Engineer: This site asks a binder to cover exposed hydrophobic side chains on helices while also accommodating the charged and polar groups beside them. The target is a DUF4351 domain-containing protein from Bacillota, possibly just one domain of it, and the design is a minibinder of 94 residues.

Target sequence: MCEAMDRLFQRFEDRGMEKGETIGFEKGKREEKQNTLKEQLKVKLGTLSSSLEKQLTNTSLEKLNELTLNIFNVTNEEDVLKIIN

Starting design: NSDEEPDTPESKKKKKRLKKKLDFLERKVKEIEDKKTKKYMKKILKLAYIIVESNNKKIKKKAEKEATKDMAPVVNNPDTSGILDPIIIVLLSQ

Here is the predicted structure of the unmutated complex.
């Protein structure tokens, strides 16, 4: 669990050290957000069902940002579904 | 006091490791040009240091709630995701 979080953090650190330029193309920003949230949820919940992964892939950036604001209060997949649906 | 967690050698090592990650993110926050965004990110980061350093569960939870409030003004700003998301990773790592 902690090792997965360390690897995720290392990827962010490596991006910042390599270029120093913004990576934020609008097209890729939603995809990066959903991928980050999927990994955060996998670490926090243990696993992430294929159904929820698919729903996160189809979730708008607005809802993904709402999920970020609630991430510390999420304890199960139902909590996630209430936020993104 | 049931709210106080033990300050073991393992806990101290973890705090040191997480603090180093926050120090890296502090340098990124200093690079933010927008004054309003930088102000909120500094508040979030200050609360993150409190959360990492505290042994008190209630202090940590209160600080998490406060940090979440300060995230709302900046969560929609795509320029912050490269700093905000890693801060969240640090806080989830406790």
């Amino acid at each position: 669990m902690c090792e997965a979080m360390d690897r995720l953090f290392q990827r962010f650190e490596d991006r910042g050290m390599e270029k120093g330029e913004t990576i934020g193309f609008e097209k890729g920003k939603r995809e990066e957000k959903q991928n980050t949230l999927k990994e955060q949820l996998k670490v926090k919940l243990g696993t992430l069902s294929s159904s929820l992964e698919k729903q996160l892939t189809n979730t708008s950036l607005e809802k993904l940002n709402e999920l970020t604001l609630n991430i510390f209060n999420v304890t199960n997949e139902e909590d996630v579904l209430k936020i993104i649906n | 006091n049931s709210d106080e967690e033990p300050d073991t050698p393992e806990s101290k090592k973890k705090k040191k490791r997480l603090k180093k990650k926050l120090d890296f993110l502090e340098r990124k926050v200093k690079e933010i040009e927008d004054k309003k965004t930088k102000k909120y990110m500094k508040k979030i980061l200050k609360l993150a240091y409190i959360i990492v350093e505290s042994n008190n569960k209630k202090i940590k939870k209160k600080a998490e709630k406060e940090a979440t409030k300060d995230m709302a003004p900046v969560v929609n700003n795509p320029d912050t995701s490269g700093i905000l998301d890693p801060i969240i990773i640090v806080l989830l790592s406790q």

How do the two meet?

Analyst: The structures and binding outcomes here are all computed predictions, with nothing measured. At the start, binder helix 1 lies against the target's D6, F9 and E13, while helices 3 and 4 meet its N65, T68, L69 and F72. Binder helix 5 spans both regions and also reaches the target's K33, T36 and Q40.

Engineer: What does the binder mutation L92->D, in helix 5, do?

Analyst: The candidate scores far below the starting design. Leucine sits against the target's M5, Q40, I71 and F72, a mostly hydrophobic group. With aspartate there is no reliable placement of the binder, so new contacts can't be read. The likely cost is putting a charge where it must shed water without a good partner.

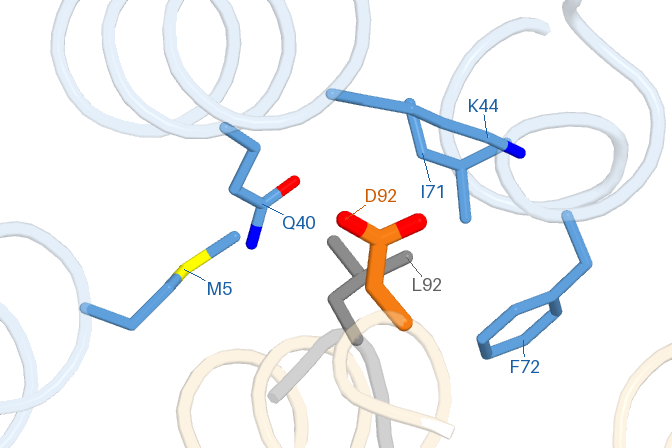
Binder mutation L92->D laid onto the earlier pose, with the old side chain gray, the new one orange, and target residues M5, Q40, K44, I71 and F72 blue. Here and below, any dashes link polar atoms that lie close in one sampled model; a bond that most other predictions lack is treated as absent in the text.

Engineer: And L92->W at the same position?

Analyst: The modelled interaction gets much weaker, and again the binding arrangement is uncertain. Tryptophan is hydrophobic, but its rigid double ring may not fit where leucine does. Both results together suggest that this position needs the appropriate size as well as nonpolar character.

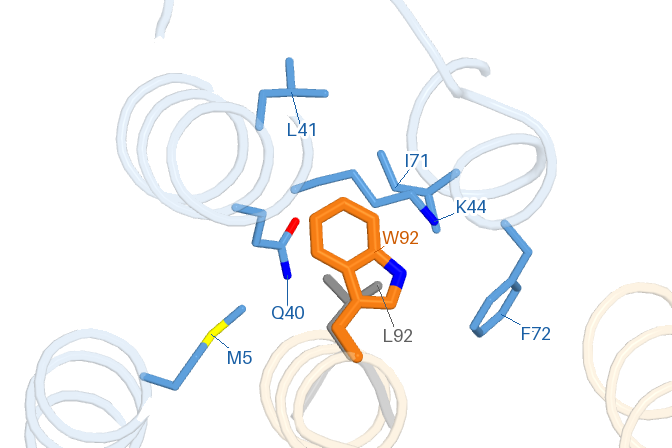
Binder mutation L92->W among target residues M5, Q40, L41, K44, I71 and F72.

Engineer: What about K21->V in helix 1?

Analyst: It scores below the starting design. Lysine forms a salt bridge with the target's D6 and rests on its F9, whereas valine touches its F12. The binder shifts, and although its R17 and F24 find new packing, R17 also loses its bridge to D6. The new nonpolar contacts apparently don't repay the lost charge pairs.

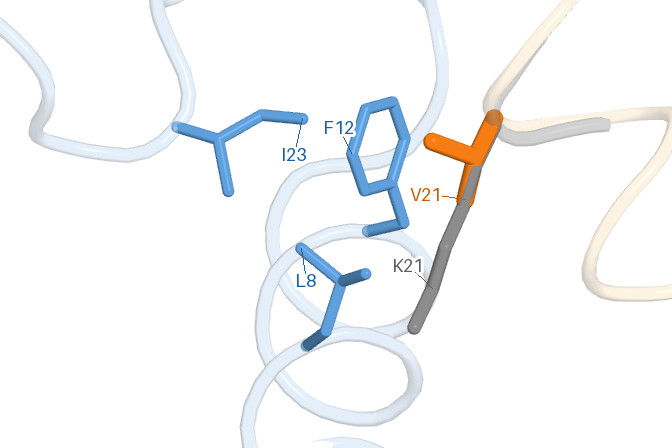
Binder mutation K21->V, with the old binder laid onto the new pose, near target residues L8, F12 and I23.

Engineer: How does I89->L in helix 5 fare?

Analyst: The modelled interface improves, making this the best design so far. Isoleucine contacts the target's M5, L8 and F12. Leucine keeps only M5 and L8, while the binder's M71 gains contact with the target's L69. The two side chains are the same size, so moving the branch away from the backbone may suit the helix or its packing better.

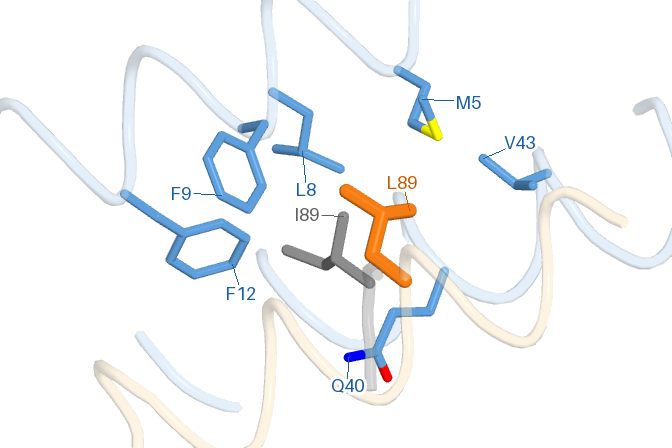
Binder mutation I89->L with target residues M5, L8, F9, F12, Q40 and V43.

Engineer: With L89 in place, what comes of P86->Q?

Analyst: The modelled interaction gets stronger, and the mutation is carried forward. Glutamine lies against the target's F9 and F12, just as proline does. Elsewhere, binder L89 reaches target Q40, binder T68 and M71 leave target L69, and binder I88 leaves target F72. Those contacts don't clearly explain the gain. Glutamine may help helix 5 by supplying the backbone NH that proline lacks.

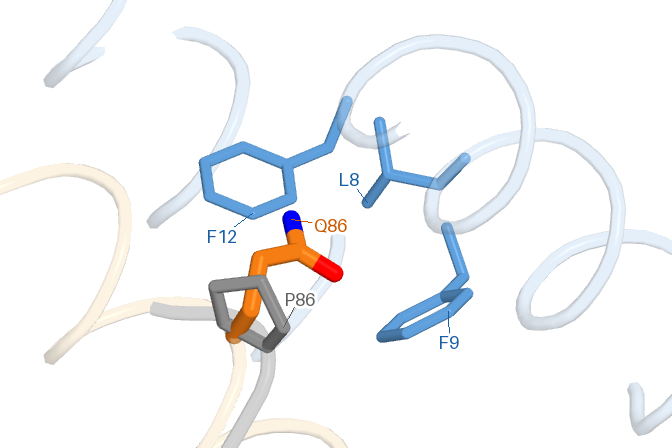
Binder mutation P86->Q beside target residues L8, F9 and F12.

Engineer: What happens with I88->Y, on the same helix?

Analyst: This candidate scores above the best design so far, so Y88 joins Q86 and L89. Isoleucine touches the target's Q40, while tyrosine spreads across its T68, I71 and F72. Binder T68 also picks up target F72, binder S81 hydrogen-bonds to target K33, and binder L89 meets target E39. The broad aromatic ring plausibly covers a patch that isoleucine is too short to span.

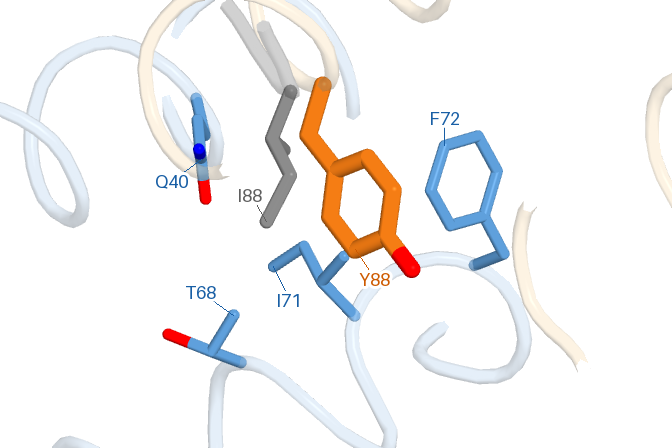
Binder mutation I88->Y with target residues Q40, T68, I71 and F72.

Engineer: And D85->E, also in helix 5?

Analyst: The modelled interface deteriorates sharply. Aspartate nestles against the target's K33 and T36, with a salt bridge to K33 and a backbone hydrogen bond to its Q40. Glutamate yields no trustworthy complex. Since the charge is unchanged, the extra methylene probably upsets a closely spaced polar arrangement.

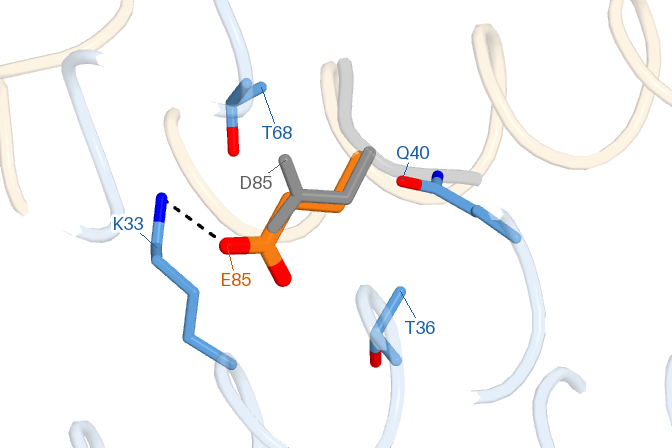
Binder mutation D85->E near target residues K33, T36, Q40 and T68.

Engineer: What does D79->E do in the loop before that helix?

Analyst: It scores far below the best design so far. Aspartate has no persistent contact with the target, and with glutamate the binder can't be placed dependably, so contacts don't explain this. One possibility is that aspartate helps shape the turn into helix 5.

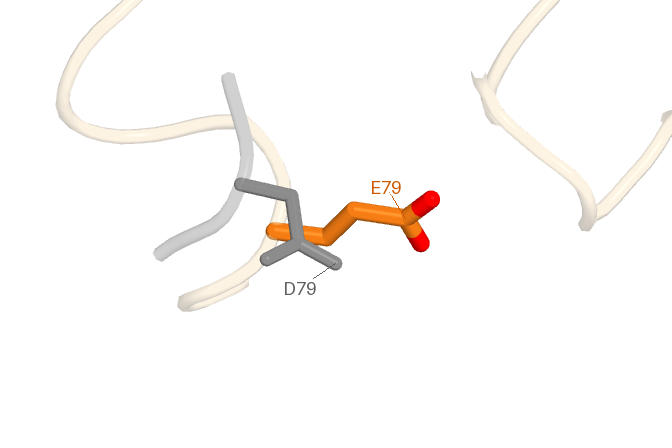
Binder mutation D79->E, with no target residue close enough to draw.

Engineer: How about Q86->P, restoring the original residue?

Analyst: The modelled interaction gets much weaker. In the best design so far, glutamine only grazes the target's T36, yet proline leaves the whole docking in doubt. That points to a backbone effect. The starting design accommodates proline, so its cost seems to depend on the surrounding sequence, which now includes Y88.

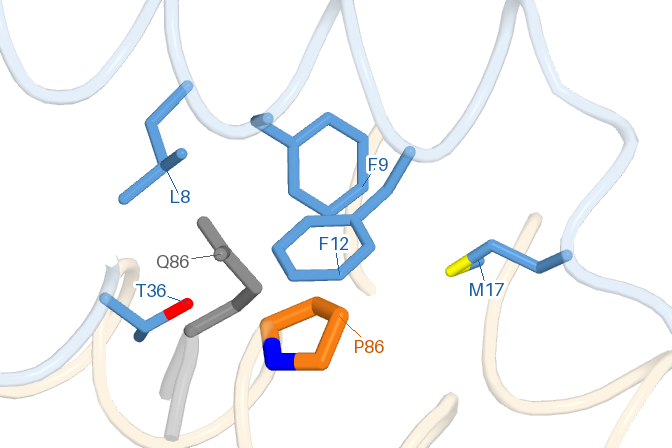
Binder mutation Q86->P with target residues L8, F9, F12, M17 and T36.

Engineer: What follows from G82->Y, early in helix 5?

Analyst: The modelled interface deteriorates. Glycine has no regular partner on the target. Tyrosine reaches the target's E32, but the binder moves and its S81 loses the hydrogen bond to target K33. The added bulk appears to displace a more useful interaction.

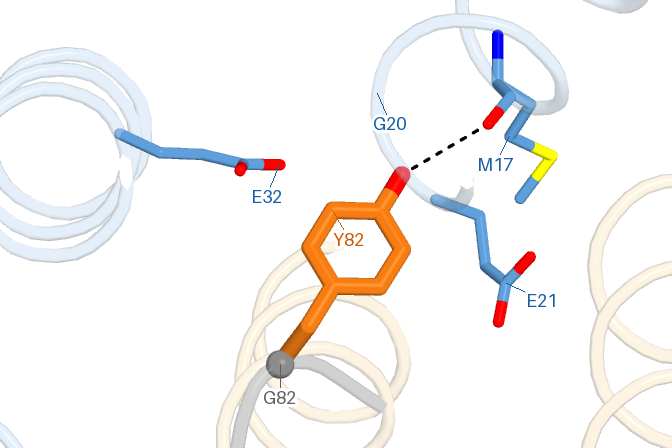
Binder mutation G82->Y, with the old binder laid onto the new pose, near target residues M17, G20, E21 and E32.

Engineer: And D85->N?

Analyst: That scores below the best design so far. Asparagine keeps the contact with target T36 and the backbone hydrogen bond to target Q40, but loses both the packing and the salt bridge with target K33, and the binder shifts. Alongside the glutamate result, this suggests that both aspartate's charge and its short reach matter.

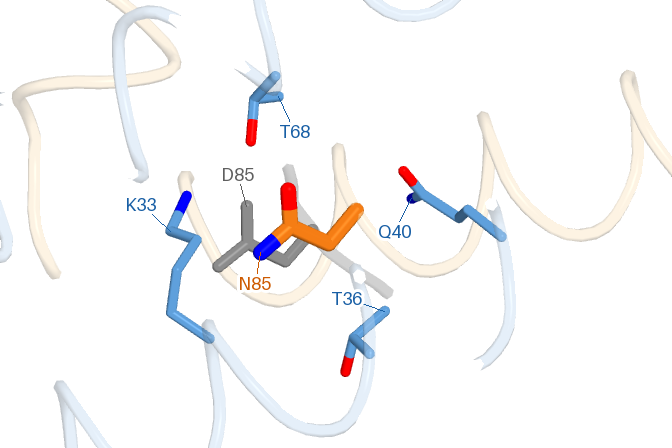
Binder mutation D85->N beside target residues K33, T36, Q40 and T68.

Engineer: What is the effect of Q86->L?

Analyst: The modelled interaction gets weaker. Leucine trades glutamine's light touch on target T36 for packing against target F9 and F12. The binder's R17, F24 and V90 also gain contacts with the target's C2, F12 and F9, respectively. These additions don't explain the decline, but they show that more hydrophobic contact needn't mean a better prediction.

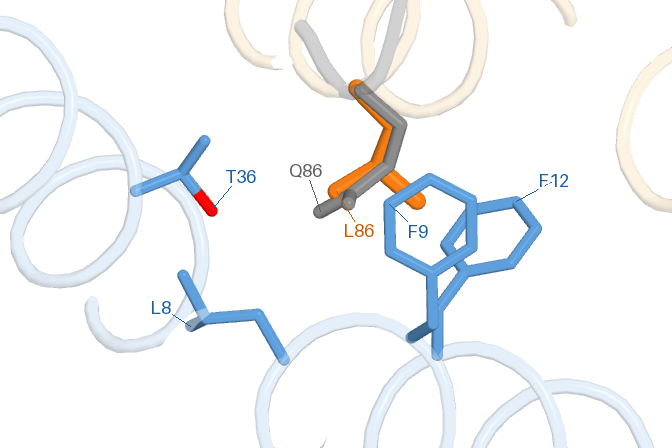
Binder mutation Q86->L with target residues L8, F9, F12 and T36.

Engineer: Over in binder helix 3, what about T68->M?

Analyst: The candidate scores far below the best design so far. The binder's threonine rests against the target's F72, and methionine gives no dependable arrangement to inspect. Binder Y88, L91 and L92 gather around that same ring, so a longer side chain may crowd them.

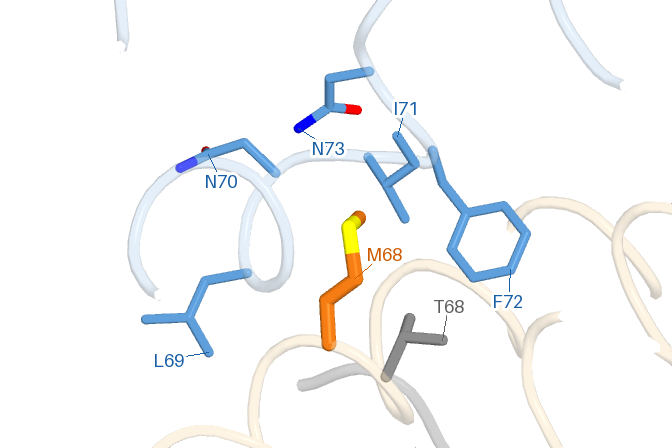
Binder mutation T68->M near target residues L69, N70, I71, F72 and N73.

Engineer: How does F24->L in helix 1 compare?

Analyst: It scores about level, and phenylalanine stays. The binder shifts, but neither side chain holds a lasting contact with the target. F24 touches the target's F9 and E13 in the starting design, but no longer has that role.

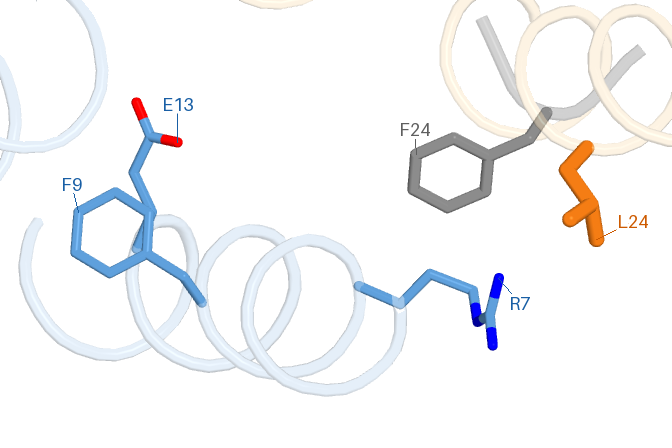
Binder mutation F24->L with target residues R7, F9 and E13.

Engineer: And F24->V?

Analyst: The modelled interface is essentially unchanged, so this isn't carried forward either. Valine, like phenylalanine, makes no consistent contact with the target. The position seems indifferent to size among these hydrophobic residues.

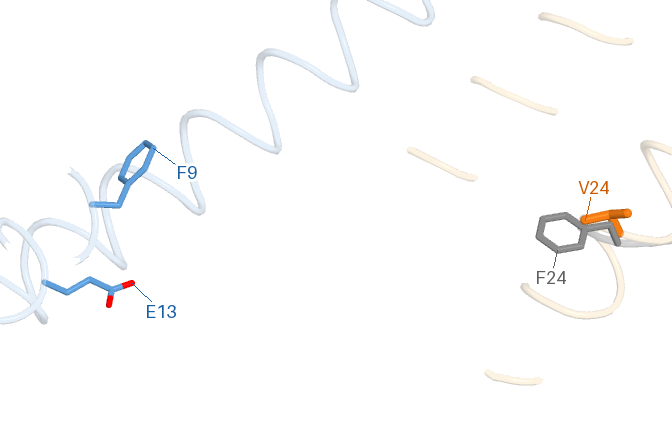
Binder mutation F24->V with target residues F9 and E13.

Engineer: What does V75->L do in helix 4?

Analyst: The modelled interface deteriorates greatly. Leucine touches the same target residues as valine, N65, T68 and L69, but the binder repositions. Its T68 moves from target F72 to L69, and its M71 and Y88 gain target F72 and Q40, respectively. Meanwhile target K33 loses its hydrogen bond with binder S81 and its packing with binder D85. The larger side chain may act as a wedge, disturbing contacts some distance away.

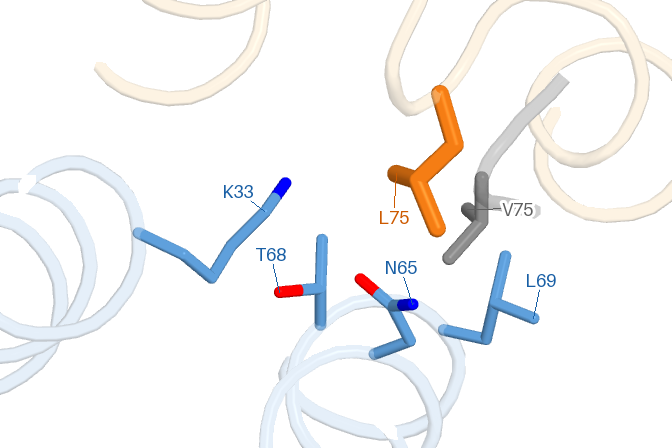
Binder mutation V75->L among target residues K33, N65, T68 and L69.

Engineer: Back in helix 5, what happens with L89->A?

Analyst: The modelled interaction gets far weaker. Leucine now lies along the target's E39 and Q40, while alanine contacts its F9 in a shifted complex. Binder Q86, V90 and S93 settle against target F12, F9 and M5, respectively. A methyl group is probably too small to hold the helix where leucine does.

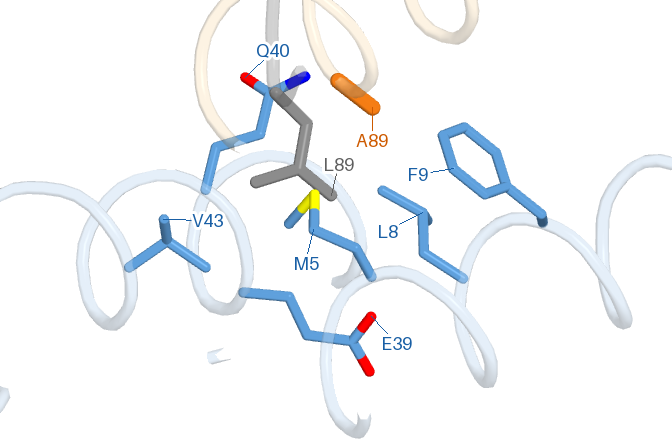
Binder mutation L89->A with target residues M5, L8, F9, E39, Q40 and V43.

Engineer: And L89->V?

Analyst: It scores below the best design so far. Valine retains target E39 but loses Q40, and the binder shifts. With isoleucine and alanine also trailing leucine, the position seems to favor a side chain that has enough reach and branches away from the backbone.

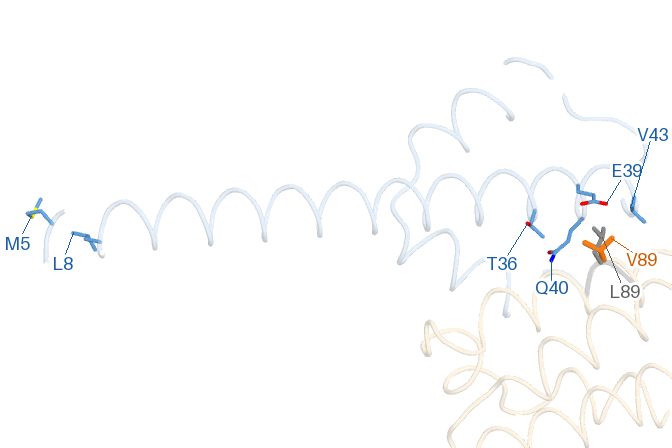
Binder mutation L89->V with target residues M5, L8, T36, E39, Q40 and V43.

Engineer: Which design comes out best overall?

Analyst: The one carrying I89->L, P86->Q and I88->Y. It scores far above the starting design, and its interface is predicted with confidence.

Final design: NSDEEPDTPESKKKKKRLKKKLDFLERKVKEIEDKKTKKYMKKILKLAYIIVESNNKKIKKKAEKEATKDMAPVVNNPDTSGILDQIYLVLLSQ

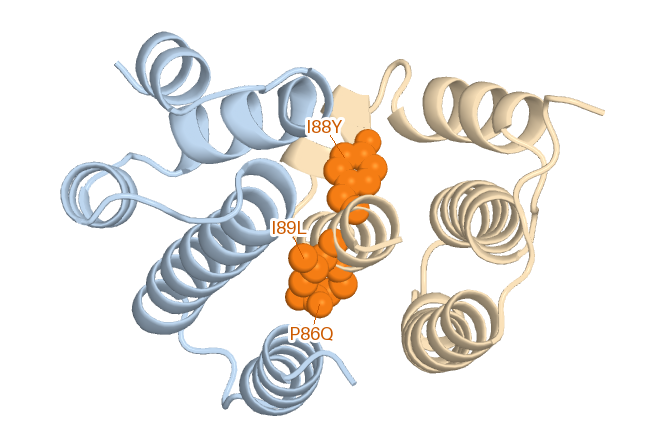
The whole final complex, with the target pale blue, the binder pale orange, and the side chains that differ from the start as orange spheres.

Engineer: So what does this target want from a binder?

Analyst: The predictions favor an interface carried by binder helix 5, supported by helices 3 and 4. The target's F72 is surrounded by binder E64, T68, Y88, L91 and L92, with an aromatic ring preferred at 88 and leucine at 92. Leucine also suits binder position 89, against target E39 and Q40. On the polar side, target K33 pairs with the short, negative binder D85 and hydrogen-bonds to binder S81. Binder A72 and V75 cover target L69, and binder N76 hydrogen-bonds to target N65. The roles of binder E64, A72, N76, S81 and L91 rest on modelled contacts alone, since no candidate changes them.

Within the binder, the predictions favor keeping compact residues at 68, 75 and 82, aspartate at 79 and glutamine at 86, while 24 tolerates smaller hydrophobic side chains. They disfavor a negative charge or a bulky ring at 92, proline or leucine at 86, shorter side chains at 89, and lengthening or neutralizing the aspartate at 85.